# Fitting a nanobody to the strands and loops of a bacterial nucleoside phosphorylase

The site on this target, a bacterial pyrimidine/purine nucleoside phosphorylase, mixes aromatic rings with amides and charges of both signs. A binder has to cover the nonpolar surfaces without leaving the polar groups between them short of partners. Here the binder is a nanobody (VHH) with three binding loops, CDR1 to CDR3.

Target sequence: MLKVNEYFDGNVKSIGFEQKGDKATVGVMEAGHYQFNTAAPERMTVVKGALTIQLADEDEWHTYEQGQSFDVAGHSSFKLEVKTPTAYLCEFLD

Starting nanobody: QLQLVETGGGLVKPGGSLRLSCVVSGFTVDHYLMAWVRQAPGKELEWVSSILGSIDLTYYEDSVKGRFTISTDNAKNTLYLQMSSLKPEDTAVYYCARSLSHQGVLTSEYGHWGQGTQVTVSS

Predicted structure:
């Protein structure tokens, strides 16, 4: 039975799943500002909408739209500006 | 109401083992990223381990990897930390916490905390 995961007081929700040992979540973020922190490296893919992100060691913000992906190093963070509700795929690269 | 209650701390000799438990009420433990965080005397809070129980996704701070195992029992709505090969450096108050984030390695990201359980590793 699939389980819904909740983050940021319910403003971000996801469903986790596993394929051949590869763990991932598919989720939706409400519009807002978030900071995500990583233990393992991640690949984030925008499914519908857009994510504007700033990686921990960078001053620049980058906008990723539907179909685009970005990677975040482990033991790092990224700030996130979401202007419209946005669907995403998060893949855990460990 | 939301409650996180830690038990299982105590005094052990170096090389010993303990199992910490955190009984959760008011929410389903597997639906949230859960963590163990510790504070040694005179030190800042230190993240130890996290689990997203819905997909058994686990993370460990480097100094405890291979010695500690985080797990959940959803039927008992309980978070565990099995600690083995304990060292004096592991002496701390251990807290159970619910993260606001999906991997939560910064202690500032936890919105709900238990009261802590003392672990003392001494000869």
């Amino acid at each position: 039975m699939l389980k819904v995961n909740e983050y940021f007081d319910g403003n971000v929700k996801s469903i986790g799943f596993e394929q051949k040992g590869d763990k991932a979540t598919v989720g939706v973020m409400e519009a807002g500002h978030y900071q995500f922190n990583t233990a393992a490296p991640e690949r984030m893919t925008v499914v519908k909408g857009a994510l504007t992100i700033q990686l921990a060691d960078e001053d620049e913000w980058h906008t990723y739209e539907q179909g685009q992906s970005f990677d975040v190093a482990g033991h790092s963070s990224f700030k996130l500006e979401v202007k419209t509700p946005t669907a995403y795929l998060c893949e855990f690269l460990d | 109401q939301l409650q996180l209650v830690e038990t299982g701390g105590g005094l052990v000799k170096p090389g010993g083992s303990l199992r910490l438990s955190c009984v959760v009420s008011g929410f389903t433990v597997d639906h949230y990223l859960m963590a163990w965080v510790r504070q040694a005397p005179g030190k800042e809070l230190e993240w130890v381990s996290s689990i997203l129980g819905s997909i058994d996704l686990t993370y460990y701070e480097d100094s405890v990897k291979g010695r500690f195992t985080i797990s959940t029992d959803n039927a008992k709505n309980t978070l565990y930390l099995q600690m083995s090969s304990l060292k004096p450096e592991d002496t701390a108050v251990y807290y159970c916490a619910r993260s606001l984030s999906h991997q939560g390695v910064l202690t500032s990201e936890y919105g709900h905390w238990g009261q802590g359980t003392q672990v003392t590793v001494s000869s």

All structures are modelled, and every statement about binding is a prediction from them, not a measurement. Residues are numbered sequentially along each chain, without an antibody numbering scheme. Each round edits the nanobody and is compared with the baseline, the best design up to that point.

## Round 1: His102→Val

His102→Val, in CDR3, is predicted to weaken binding and is not kept. The histidine lies against the target's Tyr7, Phe36 and Phe92 and hydrogen-bonds to its Glu42. The variant cannot be placed reliably, but a short aliphatic side chain probably replaces neither the ring nor the hydrogen bond.

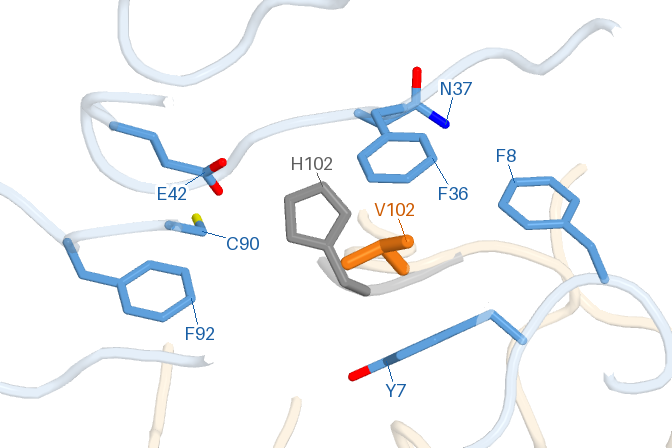
His102→Val, with the old side chain in gray, the new one in orange and target residues, including Tyr7, Phe36, Glu42 and Phe92, in blue. Here and below, any dashes link polar atoms that lie close in one sampled model; the text counts only contacts that most of the models share.

## Round 2: Asp30→Asn, Leu100→Ile and Ser101→Ala

Asp30→Asn in CDR1, with Leu100→Ile and Ser101→Ala in CDR3, is disfavored by the calculation. In the baseline, Asp30 forms a salt bridge with target Lys3, Leu100 shares a backbone hydrogen bond with target Phe8, and Ser101 only grazes the surface. Losing the charge may matter, but the new geometry is uncertain and the three effects cannot be separated. All three edits are dropped.

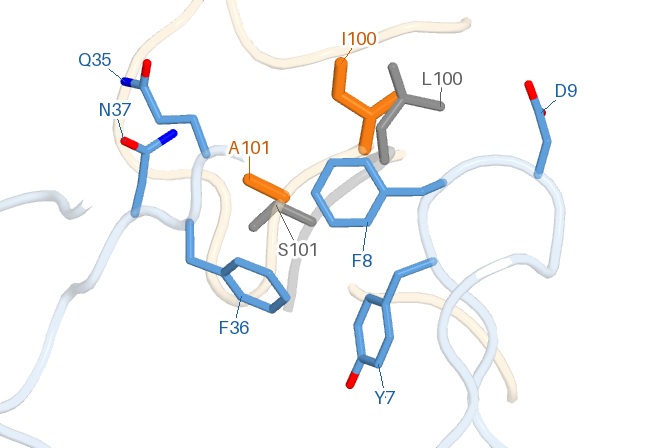
Leu100→Ile and Ser101→Ala, with target residues including Tyr7, Phe8, Phe36 and Asn37.

## Round 3: Ser54→Ile, Leu57→Gly and Ser101→Gly

Ser54→Ile and Leu57→Gly in CDR2, combined with Ser101→Gly, are predicted to be harmful, so the baseline stands. Ser54 hydrogen-bonds to target Asn5, while Leu57 rests on target Lys23 and Phe92. Isoleucine has no hydroxyl, and glycines remove side chains and loosen loops. Any of these could contribute, and there is no dependable model of the variant to consult.

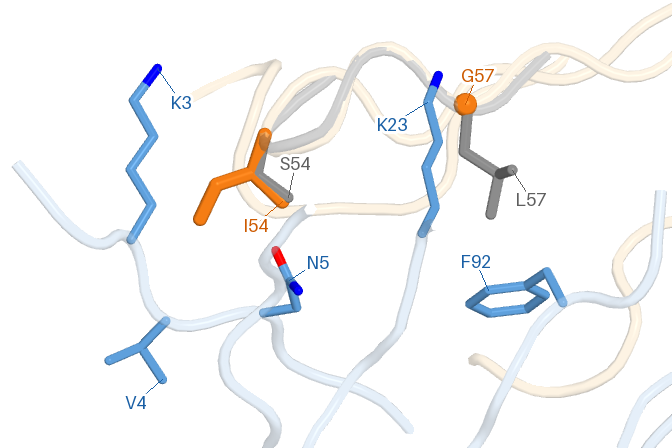
Ser54→Ile and Leu57→Gly, laid onto the earlier design's pose, with target Lys3, Asn5, Lys23 and Phe92.

## Round 4: Leu52→Phe

With Leu52→Phe in CDR2, predicted affinity falls, and leucine stays. It packs against target Asn5, where a rigid ring may be too bulky, although the variant's placement is too uncertain to show a clash.

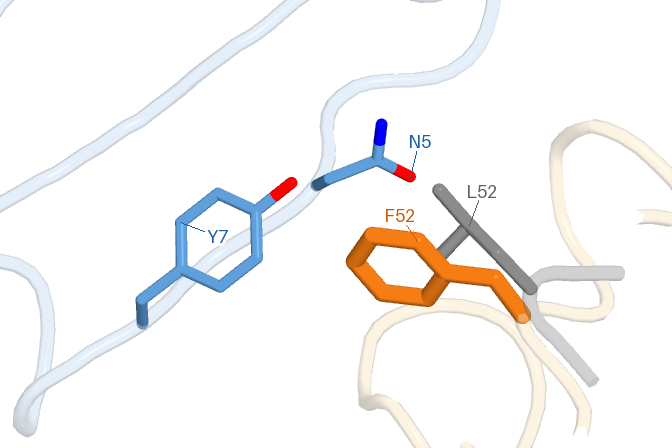
Leu52→Phe beside target Asn5 and Tyr7.

## Round 5: Asp30→Tyr

Asp30→Tyr is predicted to weaken binding and is set aside. No trustworthy complex emerges, but a neutral tyrosine cannot keep the salt bridge to target Lys3. Both variants that remove this charge fare worse, which suggests that the pairing is useful.

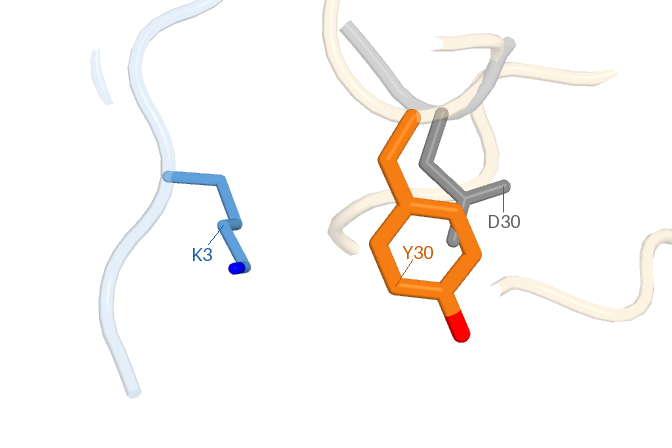
Asp30→Tyr beside target Lys3.

## Round 6: Val105→Gln

Val105→Gln, in CDR3, is predicted to be harmless but brings no gain, so it is not adopted. Valine touches target Thr38 and Ala39. Glutamine keeps the Ala39 contact and hydrogen-bonds to the target's Thr38 backbone and His75, while binder Leu100 gains packing on target Phe8. The new bonds may only repay the cost of taking the amide out of water.

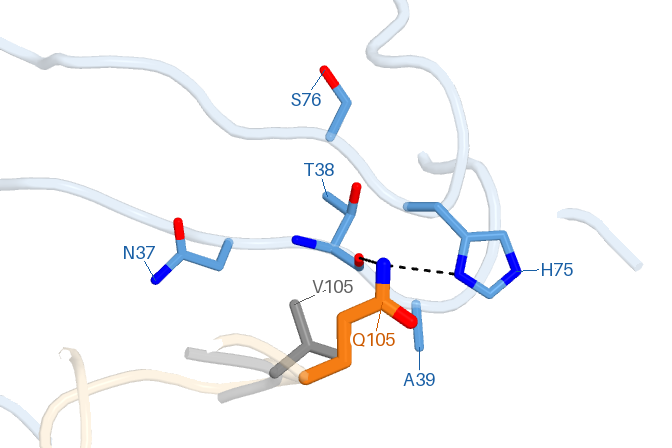
Val105→Gln, with target residues including Thr38, Ala39 and His75.

## Round 7: His31→Ser, Leu100→Val and Leu106→Ser

His31→Ser in CDR1, with Leu100→Val and Leu106→Ser in CDR3, is predicted to strengthen binding, and this variant becomes the baseline. Ser31 trades histidine's packing on target Lys3 for a hydrogen bond to the backbone of target Val4, and preserves the main-chain bond to target Glu6.

Val100 keeps its backbone bond to target Phe8 and also packs against that residue. Ser106 touches target Asn37 as leucine does, and binder Val105 now joins it there. Smaller side chains may let the loops settle closer, but no single edit can take the credit.

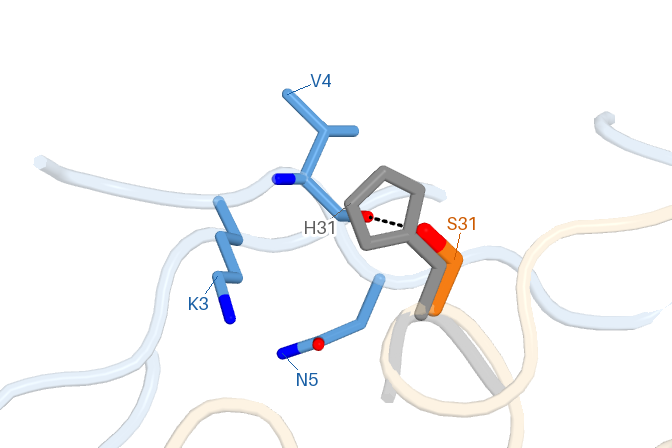
His31→Ser beside target Lys3, Val4 and Asn5.

## Round 8: Leu52→Tyr

Leu52→Tyr is strongly disfavored by the calculation and is discarded. The model gives no reliable view of what replaces leucine's contact with target Asn5. Together with the phenylalanine result, the outcome suggests too little room for an aromatic ring.

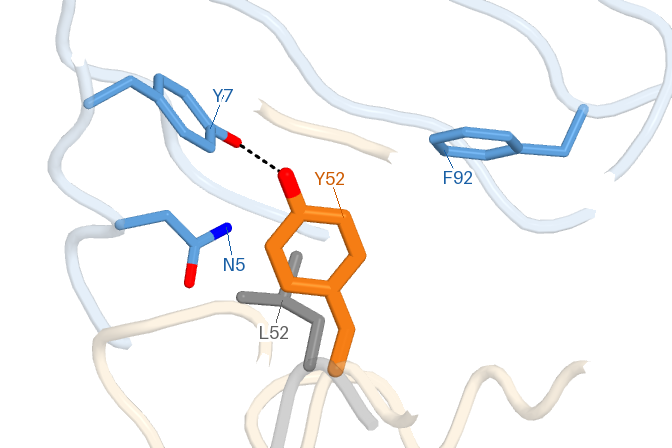
Leu52→Tyr with target Asn5, Tyr7 and Phe92.

## Round 9: Leu52→Thr

Leu52→Thr lowers predicted affinity, leaving the baseline in place. The bound arrangement is again unresolved, but excess bulk is an unlikely cause here. Threonine is shorter and more polar, so the space beside target Asn5 seems to suit leucine's intermediate size and nonpolar character.

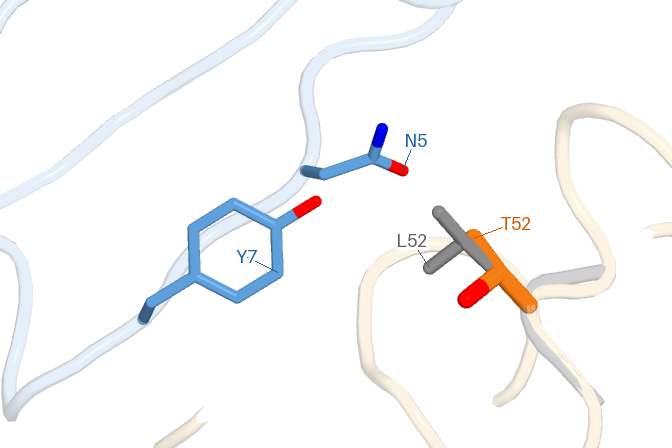
Leu52→Thr beside target Asn5 and Tyr7.

## Round 10: His102→Tyr

His102→Tyr leaves predicted affinity about the same, and histidine is retained. Tyrosine reproduces the packing on target Tyr7, Phe36 and Phe92 and the hydrogen bond to target Glu42, though binder Ser106 loses its contact with target Asn37. Set against the valine result, this suggests that the position needs a ring bearing a polar group.

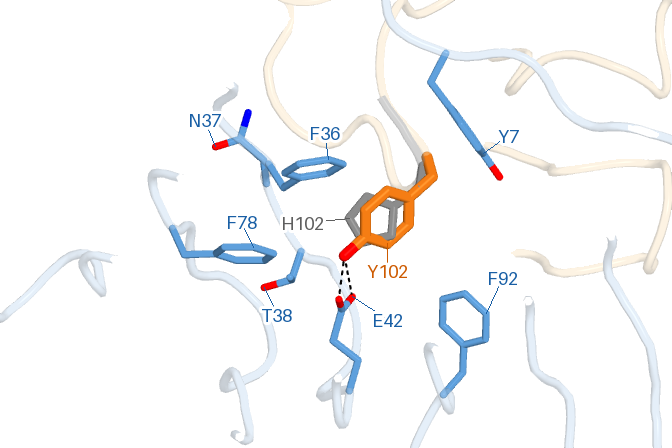
His102→Tyr, with target residues including Tyr7, Phe36, Glu42 and Phe92.

## Round 11: Leu33→Phe

With Leu33→Phe in CDR1, predicted affinity rises sharply, and the edit is carried forward. Leucine makes no consistent contact, whereas phenylalanine reaches target Tyr7. The larger side chain probably fills a gap with ring-against-ring packing.

Other contacts shift too. The binder's framework Trp47 now meets target Ala39 and its Ser101 meets target Phe8, while its Gln103 stops packing on Ala39. Some of the gain may therefore come from a better overall fit.

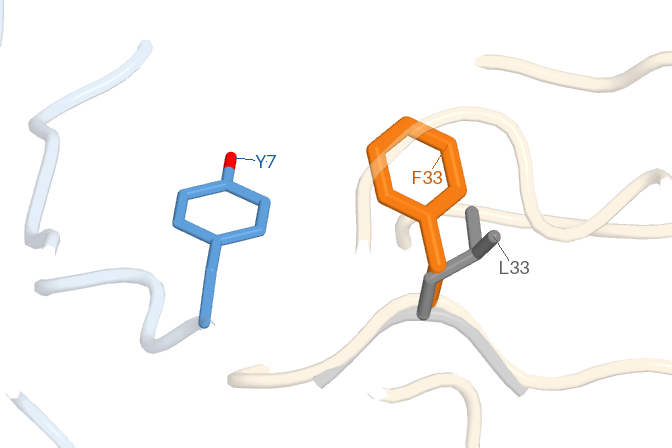
Leu33→Phe beside target Tyr7.

## Round 12: Val105→Lys

Val105→Lys is predicted to be harmful and is not kept. Lysine reaches target His75 and hydrogen-bonds to it, but gives up valine's packing on target Asn37, Thr38 and Ala39. Binder Ser106 also loses Asn37, while binder Gln103 regains Ala39. Glutamine, which is tolerated, reaches His75 without leaving Thr38 and Ala39, so staying on that stretch appears to matter more.

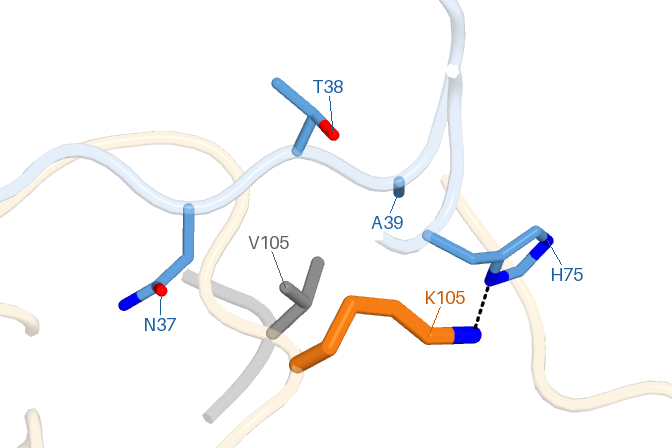
Val105→Lys with target Asn37, Thr38, Ala39 and His75.

## Round 13: Gly111→Asp

Gly111→Asp, in CDR3, is predicted to be helpful and joins the baseline. Glycine has no stable contact, and aspartate sits near target Asp9, where like charges should repel. That contact does not explain the gain. Elsewhere, binder His102 picks up packing on target Cys90 and binder Glu109 on target Asn37, so an indirect effect on loop shape is possible.

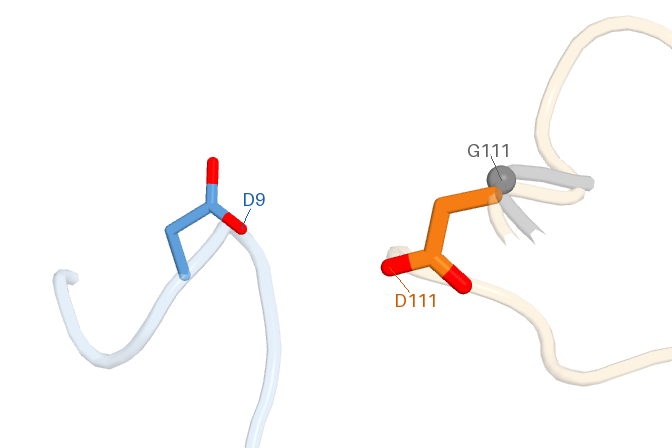
Gly111→Asp near target Asp9.

## Round 14: Asp56→Tyr

Asp56→Tyr, in CDR2, is predicted to be neutral, and aspartate stays. Both residues hydrogen-bond to target Lys23 through their backbone, which probably explains the tolerance. Binder Leu57 loses its packing on that lysine at no evident net cost.

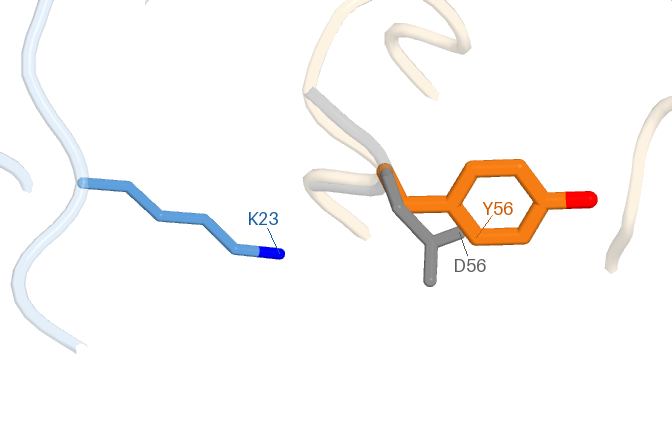
Asp56→Tyr beside target Lys23.

## Round 15: Asp111→Arg

Asp111→Arg is predicted to weaken binding and is dropped. Arginine turns the like-charge pair into a salt bridge with target Asp9, yet binder Val100 loses packing on target Phe8 and binder Ser106 on target Asn37. Those losses may outweigh the ion pair, again suggesting that this position acts through the fit of CDR3.

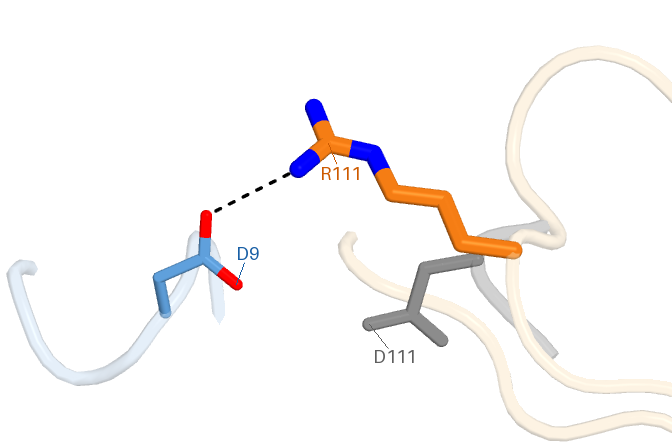
Asp111→Arg near target Asp9.

## Round 16: Asp56→Glu

Asp56→Glu is predicted to be harmless, with no advantage that would change the baseline. The backbone hydrogen bond to target Lys23 persists, as it does with tyrosine, so side-chain length and charge seem to count for little here.

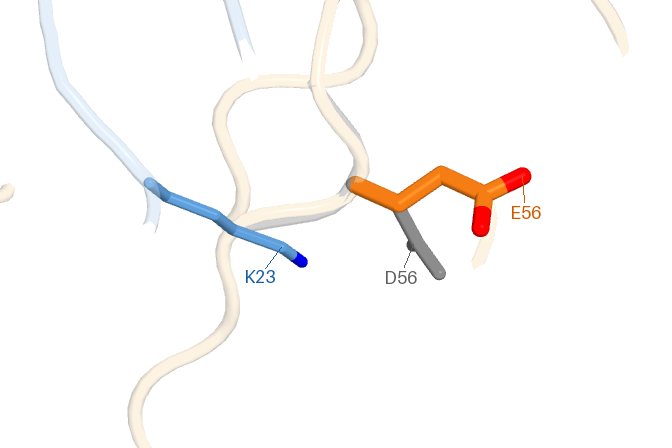
Asp56→Glu beside target Lys23.

## The best design

The best design is the baseline from round 13, carrying His31→Ser, Leu33→Phe, Leu100→Val, Leu106→Ser and Gly111→Asp. Its predicted binding is far stronger than that of the starting nanobody, and its interface is modelled with confidence.

Final sequence: QLQLVETGGGLVKPGGSLRLSCVVSGFTVDSYFMAWVRQAPGKELEWVSSILGSIDLTYYEDSVKGRFTISTDNAKNTLYLQMSSLKPEDTAVYYCARSVSHQGVSTSEYDHWGQGTQVTVSS

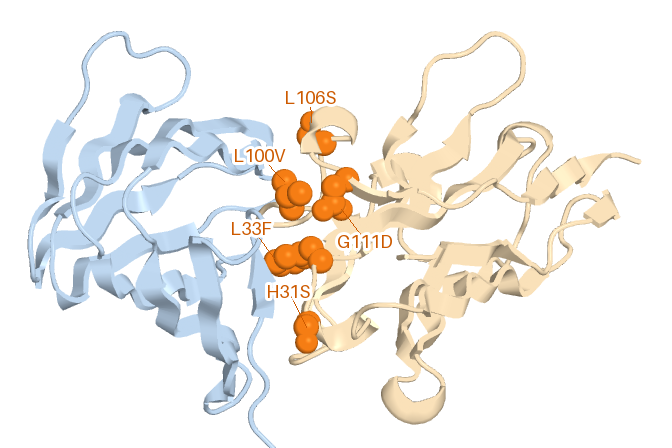
The whole final complex, with the target in pale blue, the binder in pale orange and the side chains that differ from the start as orange spheres.

## What this target wants from a binder

The predictions favor rings against the target's aromatic patch: phenylalanine at binder position 33 to meet target Tyr7, and histidine or tyrosine at 102 to pack there while bonding to target Glu42. Around them, the preferred design pairs Asp30 with target Lys3, Ser54 with target Asn5, and Leu57 with target Lys23 and Phe92, though Ser54 and Leu57 are tested only in combination.

Binder positions 31, 56 and 100 supply backbone hydrogen bonds. Position 56 accepts aspartate, glutamate or tyrosine, while the smaller Ser31, Val100 and Ser106 are favored as a set. The calculation also prefers leucine at 52, valine or glutamine at 105, and aspartate at 111.

It disfavors aromatic rings or threonine at 52, valine at 102 and loss of the acid at 30. It also disfavors lysine at 105 and arginine at 111, each of which gains a polar contact while existing packing is lost.